# Fitting a minibinder to a DJ-1/PfpI surface

How does a small helical protein grip a surface made largely of glycine, alanine and serine, interspersed with aromatic rings and charges? Small residues leave little to hold, rings reward close packing, and charges are costly to bury without a partner. That was the problem posed by this site on a DJ-1/PfpI domain-containing protein from Bacillota.

The target sequence: MAVYILLADGFEEAEALVPADILIRAGIKVYLTAIGESLVVTGSHGVSVNADIMKDKMDLSELEALVLPGGGKGTAALASSDFVRQSINQCVANGKYIGAICAAPSILGSMGLLTGRRAVCFPSYEKFLDGSIITGNSVEHDDIFITAKAVGASFEFGFELIRVLFGNDEAEKLRKGMYYKSN

The starting 67-residue minibinder: QRDASGSGTAAEREARRRERRRKRAELFLRFMQGVASSDDDSAETDEEIAEKAERFANENLDDDDDD

Predicted structure:
């Protein structure tokens, strides 16, 4: 059981690292996964992280959730990657969860995967979720898809991933233990 | 602008909506490929990129394709 968070240069730092922190606290294996040519991935605000693996080491048989952080250039790199598209299609085929935040839900929308489903994204990207039920919430869960609005929803995004993987009691335990106040 | 609702059968209207979504998806990908391959000195914020993507899609979709 593992969660893979896909990183490209230009990713929004908090949108990857906050969910990673929350998931790691829950005891699930998390791989920060570089989709480019280096384990060093630099975010949209100049923070560089060392990914755990390169994309060629991702094991889809262990994958329980795929996570797509936002960031304009980061999302563009993910959207342009055959590897990412194939990984998304495999998650759909195998019923594995896909989390996407900020600009990244537009990738799922552009693939037709959010048609008829409740979803959220960064407001300027909403036209790329055409055919979805765009709500006013910070995070949405519909079937295998977890979507979140923007960087300010990074904690809610992480807690919703915990809820779908481990249940509501575990998500609430982590929220309280991290002193996150959002009611 | 002319509302396309009531034009043709329900199946024809649904087909037009699917085609419009397909065109928008193509425009999104084309825009994002441009962003991914753009100069490294771009200081654009995520919001500025999102606004450009929306403008690009709007400027390149035909009004007759709106539903």
């Amino acid at each position: 059981m593992a969660v893979y968070i896909l990183l490209a240069d230009g990713f929004e730092e908090a949108e990857a690292l906050v969910p990673a922190d929350i998931l790691i606290r829950a005891g699930i294996k998390v791989y920060l996964t570089a989709i480019g040519e280096s384990l060093v991935v630099t975010g949209s605000h100049g923070v560089s992280v060392n990914a755990d693996i390169m994309k060629d080491k991702m094991d889809l048989s262990e994958l329980e959730a795929l996570v797509l952080p936002g960031g304009g250039k980061g999302t563009a790199a993910l959207a342009s990657s055959d590897f990412v598209r194939q990984s998304i299609n495999q998650c759909v085929a195998n019923g594995k969860y896909i989390g996407a935040i900020c600009a990244a839900p537009s990738i799922l929308g552009s693939m037709g995967l959010l048609t008829g489903r409740r979803a959220v994204c960064f407001p300027s990207y909403e036209k790329f979720l055409d055919g979805s039920i765009i709500t006013g919430n910070s995070v949405e869960h519909d079937d295998i898809f977890i979507t979140a609005k923007a960087v300010g929803a990074s904690f809610e995004f992480g807690f919703e991933l915990i809820r779908v993987l481990f249940g509501n009691d575990e998500a609430e335990k982590l929220r309280k233990g991290m002193y996150y106040k959002s009611n | 602008q002319r509302d396309a609702s009531g034009s043709g059968t329900a199946a024809e209207r649904e087909a037009r909506r699917r085609e419009r979504r397909r065109k928008r998806a193509e425009l999104f990908l084309r825009f994002m490929q441009g962003v991914a391959s753009s100069d490294d000195d771009s200081a654009e914020t995520d919001e500025e990129i999102a606004e450009k993507a929306e403008r690009f899609a709007n400027e390149n979709l035909d009004d007759d394709d709106d539903d």

All structures and binding outcomes here were computed, and none was measured. A script made each variant from the reference, meaning the best design so far. The starting design had no reliable predicted placement on the target.

## p.Ala50Trp

The p.Ala50Trp variant scored below the reference. It put a bulky indole in place of a methyl group in the binder's second helix. Neither version docked convincingly, so crowding was only a possible explanation.

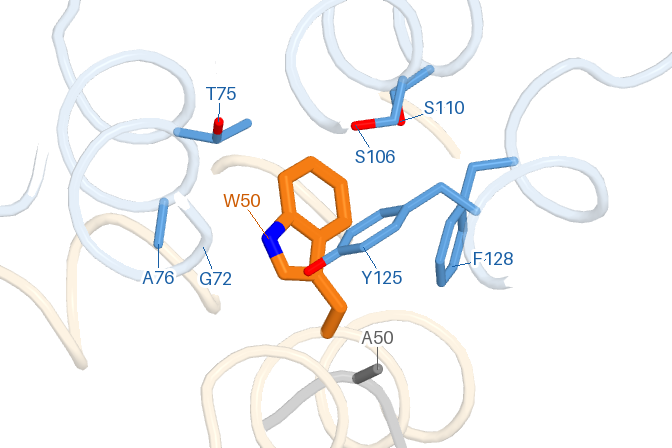
The p.Ala50Trp change, with the old binder overlaid on the new pose, shows the old side chain in gray, the new in orange, and target residues including Ala76, Tyr125 and Phe128 in blue. Dashes in these pictures mark polar contacts in a single prediction; the text goes by what most predictions agree on, which may be fewer bonds.

## p.Arg24Glu

Reversing a charge in the binder's first helix, p.Arg24Glu scored about level with the reference. The binding arrangement was uncertain with either charge, leaving no contacts to compare.

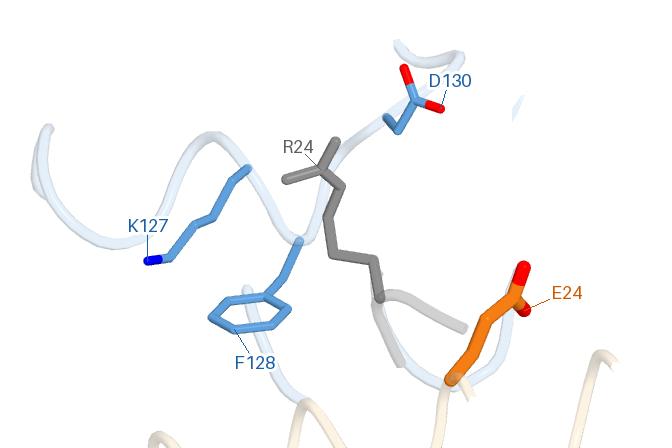
The p.Arg24Glu change with target Lys127, Phe128 and Asp130.

## p.Phe28Trp

With p.Phe28Trp, the design scored about the same as the reference. It did acquire a defined pose, with this first-helix ring against target Ala79, Ser106, Ile107, Ser110 and Phe128. That patch apparently had room for a large aromatic, but the change was not kept.

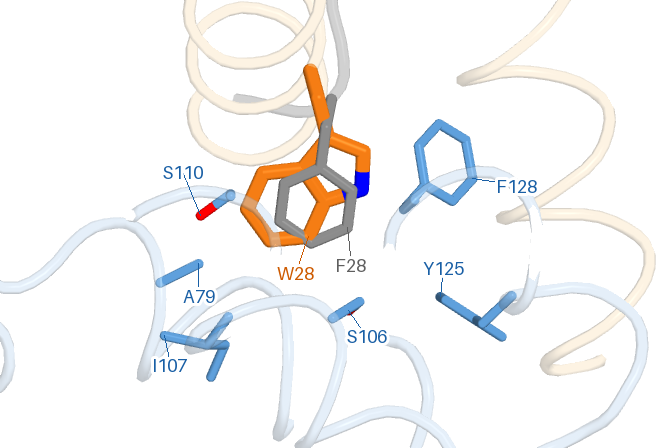
The p.Phe28Trp change with target Ala79, Ser106, Ile107, Ser110, Tyr125 and Phe128.

## p.Asp40Glu

The p.Asp40Glu variant roughly tied with the reference. It lengthened an acidic side chain in a binder loop by one carbon, and the placement remained unresolved.

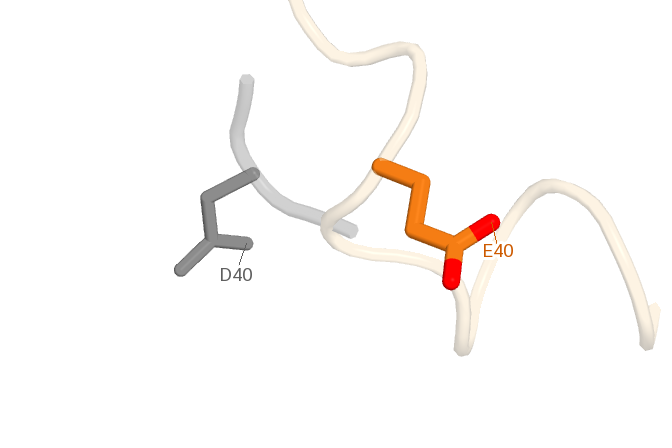
The p.Asp40Glu change, old binder overlaid on the new pose, with no target residue close enough to draw.

## p.Phe28Asp

Trading a ring for a short acid, p.Phe28Asp scored below the reference. Neither design gave trustworthy contacts, but the tryptophan variant suggested that this position could face a partly nonpolar patch, where a charge would be expensive to bury.

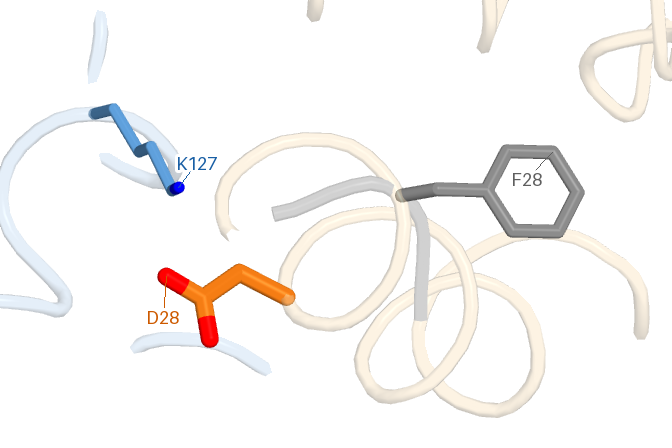
The p.Phe28Asp change, old binder overlaid on the new pose, with target Lys127.

## p.Met32Asp

The p.Met32Asp change also scored below the reference. Losing a flexible, greasy side chain from the first helix may have removed useful packing surface, although there was no dependable pose before or after to confirm this.

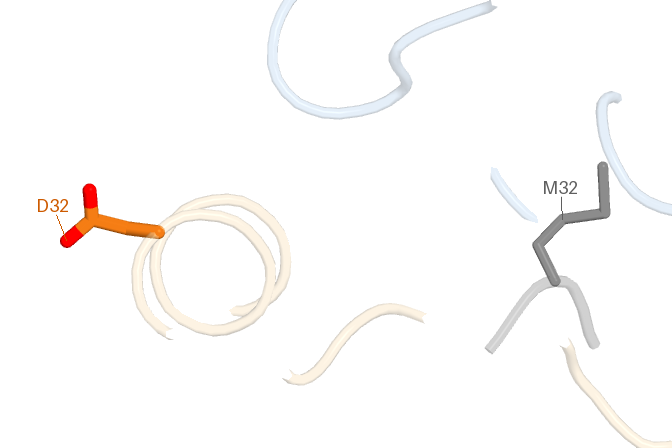
The p.Met32Asp change, old binder overlaid on the new pose, with no target residue in drawing range.

## p.Ser42Asp

The p.Ser42Asp variant scored above the reference and replaced it. The complex now had a defined arrangement, yet binder Asp42, in the loop between the helices, made no consistent contact with the target. Direct contacts therefore did not explain the gain. Aspartate may have favored a loop shape that positioned the helices.

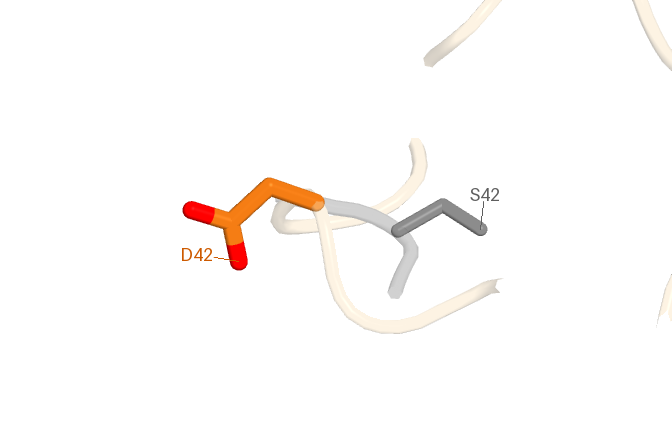
The p.Ser42Asp change, with no target residue near enough to show.

## p.Val35Leu

Built on the Asp42 design, p.Val35Leu scored below the reference. Both side chains reached target Lys73 and Ala76 from the first helix. In the second helix, binder Glu47 and Ala50 gained contacts with target Phe122 and Tyr125, respectively, while binder Glu54 lost target Ser124. The longer leucine may have nudged the binder into a less favorable seat.

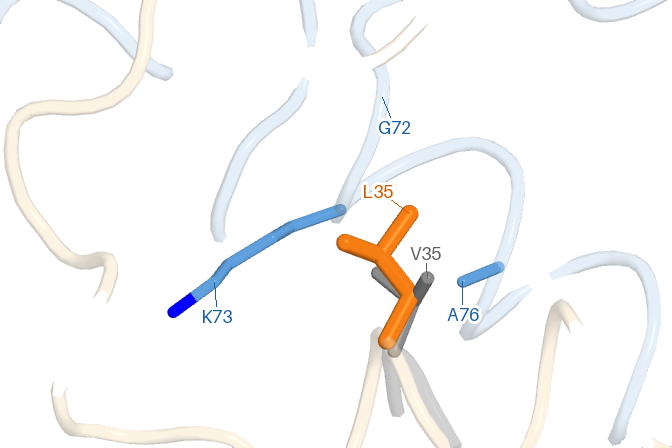
The p.Val35Leu change with target Gly72, Lys73 and Ala76.

## p.Phe28Gln

The p.Phe28Gln variant scored far below the reference. Binder Phe28 had nestled among target Ala79, Ser106, Ile107, Ser110 and Phe128, and with glutamine the pose became unreliable. A flexible polar amide probably could not replace the ring's broad nonpolar face.

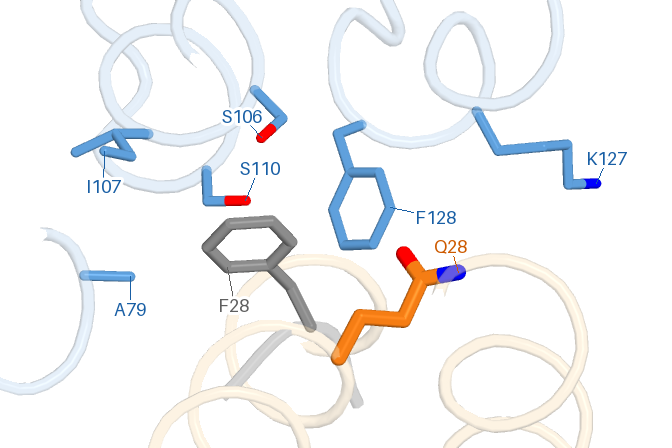
The p.Phe28Gln change with target residues including Ala79, Ile107 and Phe128.

## p.Arg21Lys

Keeping the positive charge, p.Arg21Lys scored far below the reference. Binder Arg21, in the first helix, had only grazed target Thr115, yet the lysine variant had no clear placement. So light a contact did not account for so large a loss.

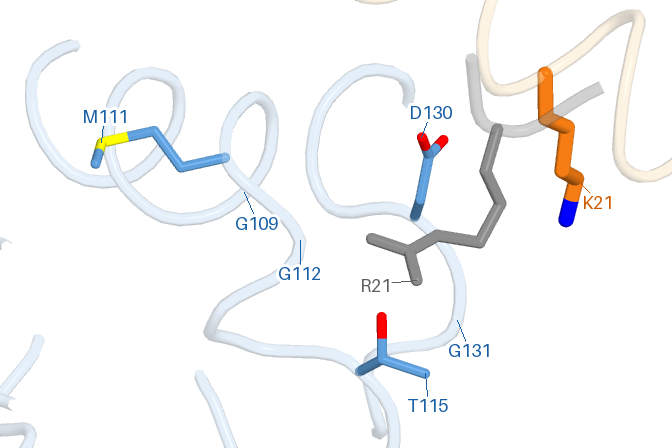
The p.Arg21Lys change with target residues including Met111, Thr115 and Asp130.

## p.Ile49Gln

With p.Ile49Gln, the design scored below the reference. Binder Ile49, in the second helix, had rested against target Gly72 and Lys73, whereas glutamine left the docking uncertain. Glycine's exposed backbone and lysine's hydrocarbon stem plausibly suited a nonpolar partner better.

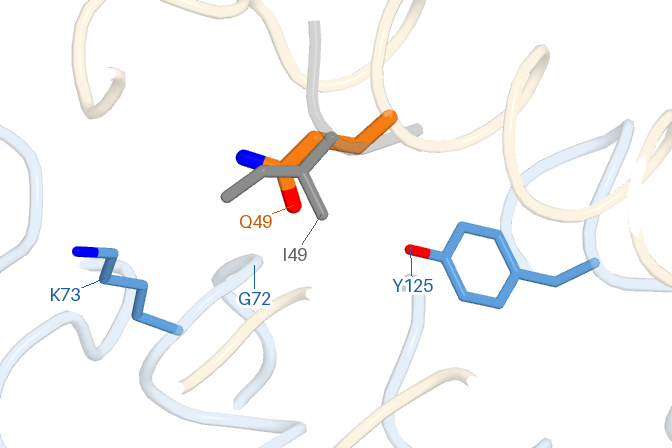
The p.Ile49Gln change with target Gly72, Lys73 and Tyr125.

## p.Arg21Met

The p.Arg21Met variant scored far below the reference. The defined pose vanished, along with arginine's glancing contact with target Thr115. Since neither lysine's charge nor methionine's long chain sufficed, the guanidinium group itself may have mattered, for reasons the contacts did not reveal.

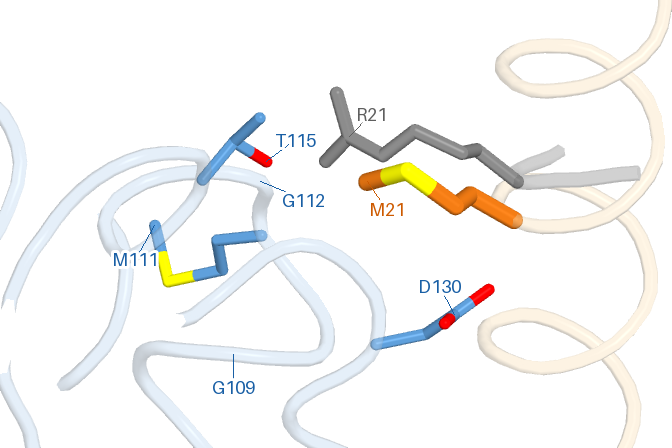
The p.Arg21Met change with target Gly109, Met111, Gly112, Thr115 and Asp130.

## p.Leu29Phe

The p.Leu29Phe variant scored far above the reference, and the change was carried forward alongside Asp42. In the first helix, binder Leu29 had merely brushed target Ala79 and Arg85. Phenylalanine settled against both and also reached Ser110 and Met111.

Elsewhere, binder Arg24 gained a hydrogen bond to the backbone of target Lys127, and binder Phe56 met target Phe128. The larger, flatter side chain probably filled space that leucine had left open, helping both helices to seat.

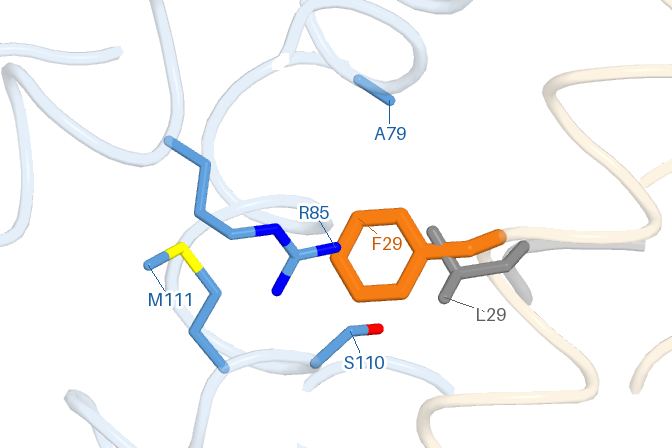
The p.Leu29Phe change with target Ala79, Arg85, Ser110 and Met111.

## p.Lys23Arg

Against the new reference, p.Lys23Arg scored about even. Neither side chain at this first-helix position engaged the target consistently, which fitted the neutral result.

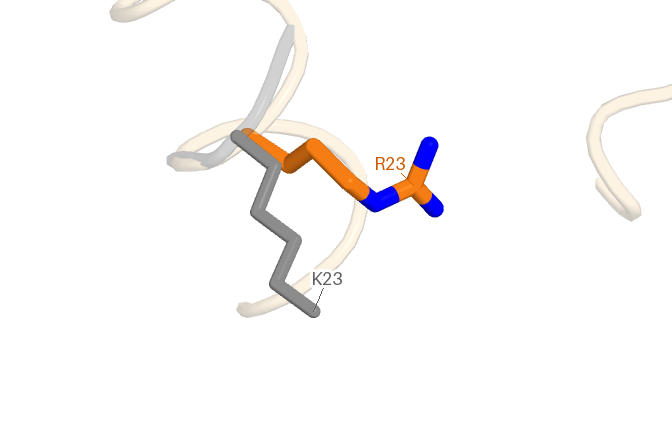
The p.Lys23Arg change, with no target residue close enough to draw.

## p.Phe28Leu

The p.Phe28Leu change scored far below the reference. The ring's contacts with target Ala79, Ser106, Ile107, Ser110 and Phe128 gave way to an unresolved pose. Hydrophobicity alone seemed insufficient: leucine, glutamine and aspartate all lost ground, while aromatic tryptophan had been tolerated in the starting design.

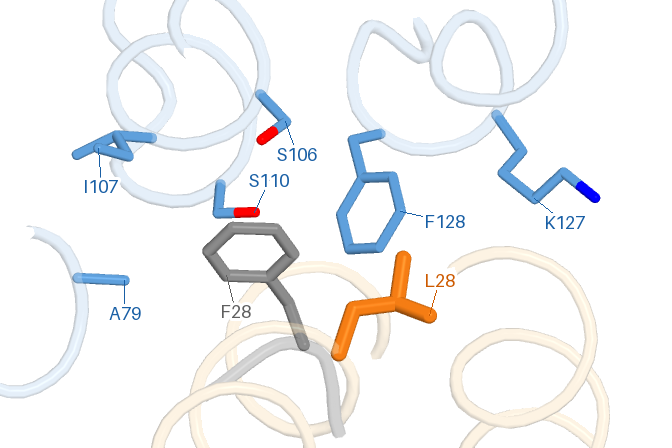
The p.Phe28Leu change with target residues including Ser106, Ile107 and Phe128.

## p.Ala50Gly

Removing a methyl group, p.Ala50Gly scored below the reference. Binder Ala50 had sat against target Phe122 and Tyr125, whereas glycine made a backbone hydrogen bond to Tyr125.

Contacts also shifted along the first helix. Binder Arg21 gained a salt bridge to target Asp130, and binder Ala25 met target Ser110. Binder Arg24 picked up target Phe128 but lost its packing against Asp130 and its hydrogen bond to the Lys127 backbone, while binder Phe28 lost target Ala79. With tryptophan also disfavored, alanine seemed to offer a useful compromise: compact, nonpolar and helix-stabilizing.

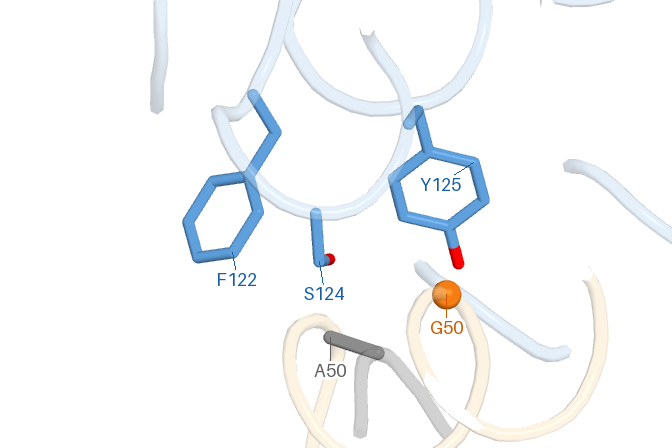
The p.Ala50Gly change with target Phe122, Ser124 and Tyr125.

## p.Arg2Lys

The p.Arg2Lys variant scored on a par with the reference. This position in the binder's N-terminal tail had no persistent target contact with either residue.

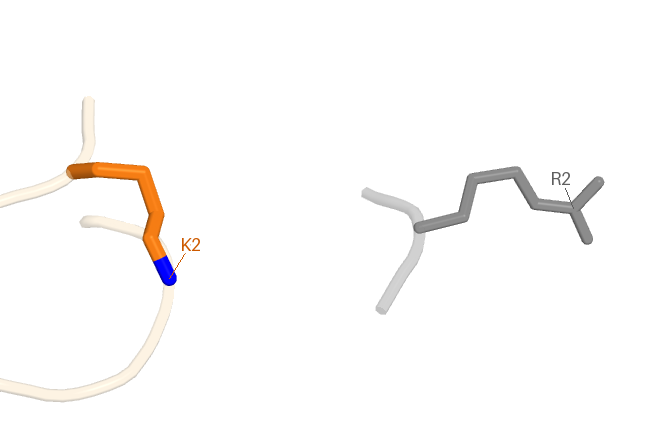
The p.Arg2Lys change, old binder overlaid on the new pose, with no target residue near enough to show.

## p.Gln33Arg

With p.Gln33Arg, the design scored much like the reference. Both side chains only skimmed target Ser80 from the first helix, so the added charge apparently found no useful partner.

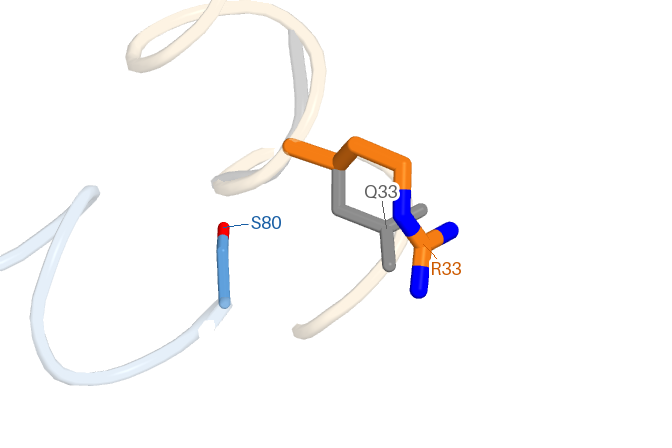
The p.Gln33Arg change with target Ser80.

## The final design: p.Leu29Phe + p.Ser42Asp

The best design carried p.Leu29Phe + p.Ser42Asp. It scored far above the start, and its interface was predicted with confidence.

Its sequence: QRDASGSGTAAEREARRRERRRKRAELFFRFMQGVASSDDDDAETDEEIAEKAERFANENLDDDDDD

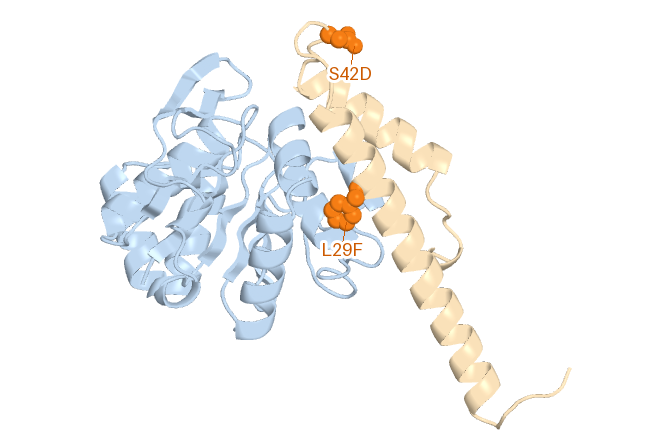
The whole final complex, with the target in pale blue, the binder in pale orange and the side chains changed by p.Leu29Phe + p.Ser42Asp as orange spheres.

## What this target wants from a binder

The predictions favored adjacent aromatic rings on the binder's first helix: Phe28 against the target patch around Ile107 and Phe128, and Phe29 toward Arg85 and Met111. Binder Met32, Val35 and Ala36 extended this nonpolar face over target Ala76. On the second helix, they favored hydrophobic Ile49 against target Gly72 and Lys73, and small Ala50 against Phe122 and Tyr125. Binder Ala53, Phe56, Ala57 and Leu61 added cover around target Tyr125 and Phe128, though these positions were never varied.

Polar contacts bordered the modelled core. Binder Arg20 and Arg24 formed salt bridges with target Asp130, and binder Asn58 and Asp63 engaged target Lys127. Binder Asp46 hydrogen-bonded to target Ser44 and the Gly72 backbone, despite lying near the like-charged Glu12. None of these was tested in the final arrangement. The predictions also favored binder Arg21 and Asp42, although they made little or no direct contact.

The changes to avoid, by these predictions, were polar replacements at binder positions 28, 32 and 49, loss of the ring at 28, leucine at 35, tryptophan or glycine at 50, and lysine or methionine at 21.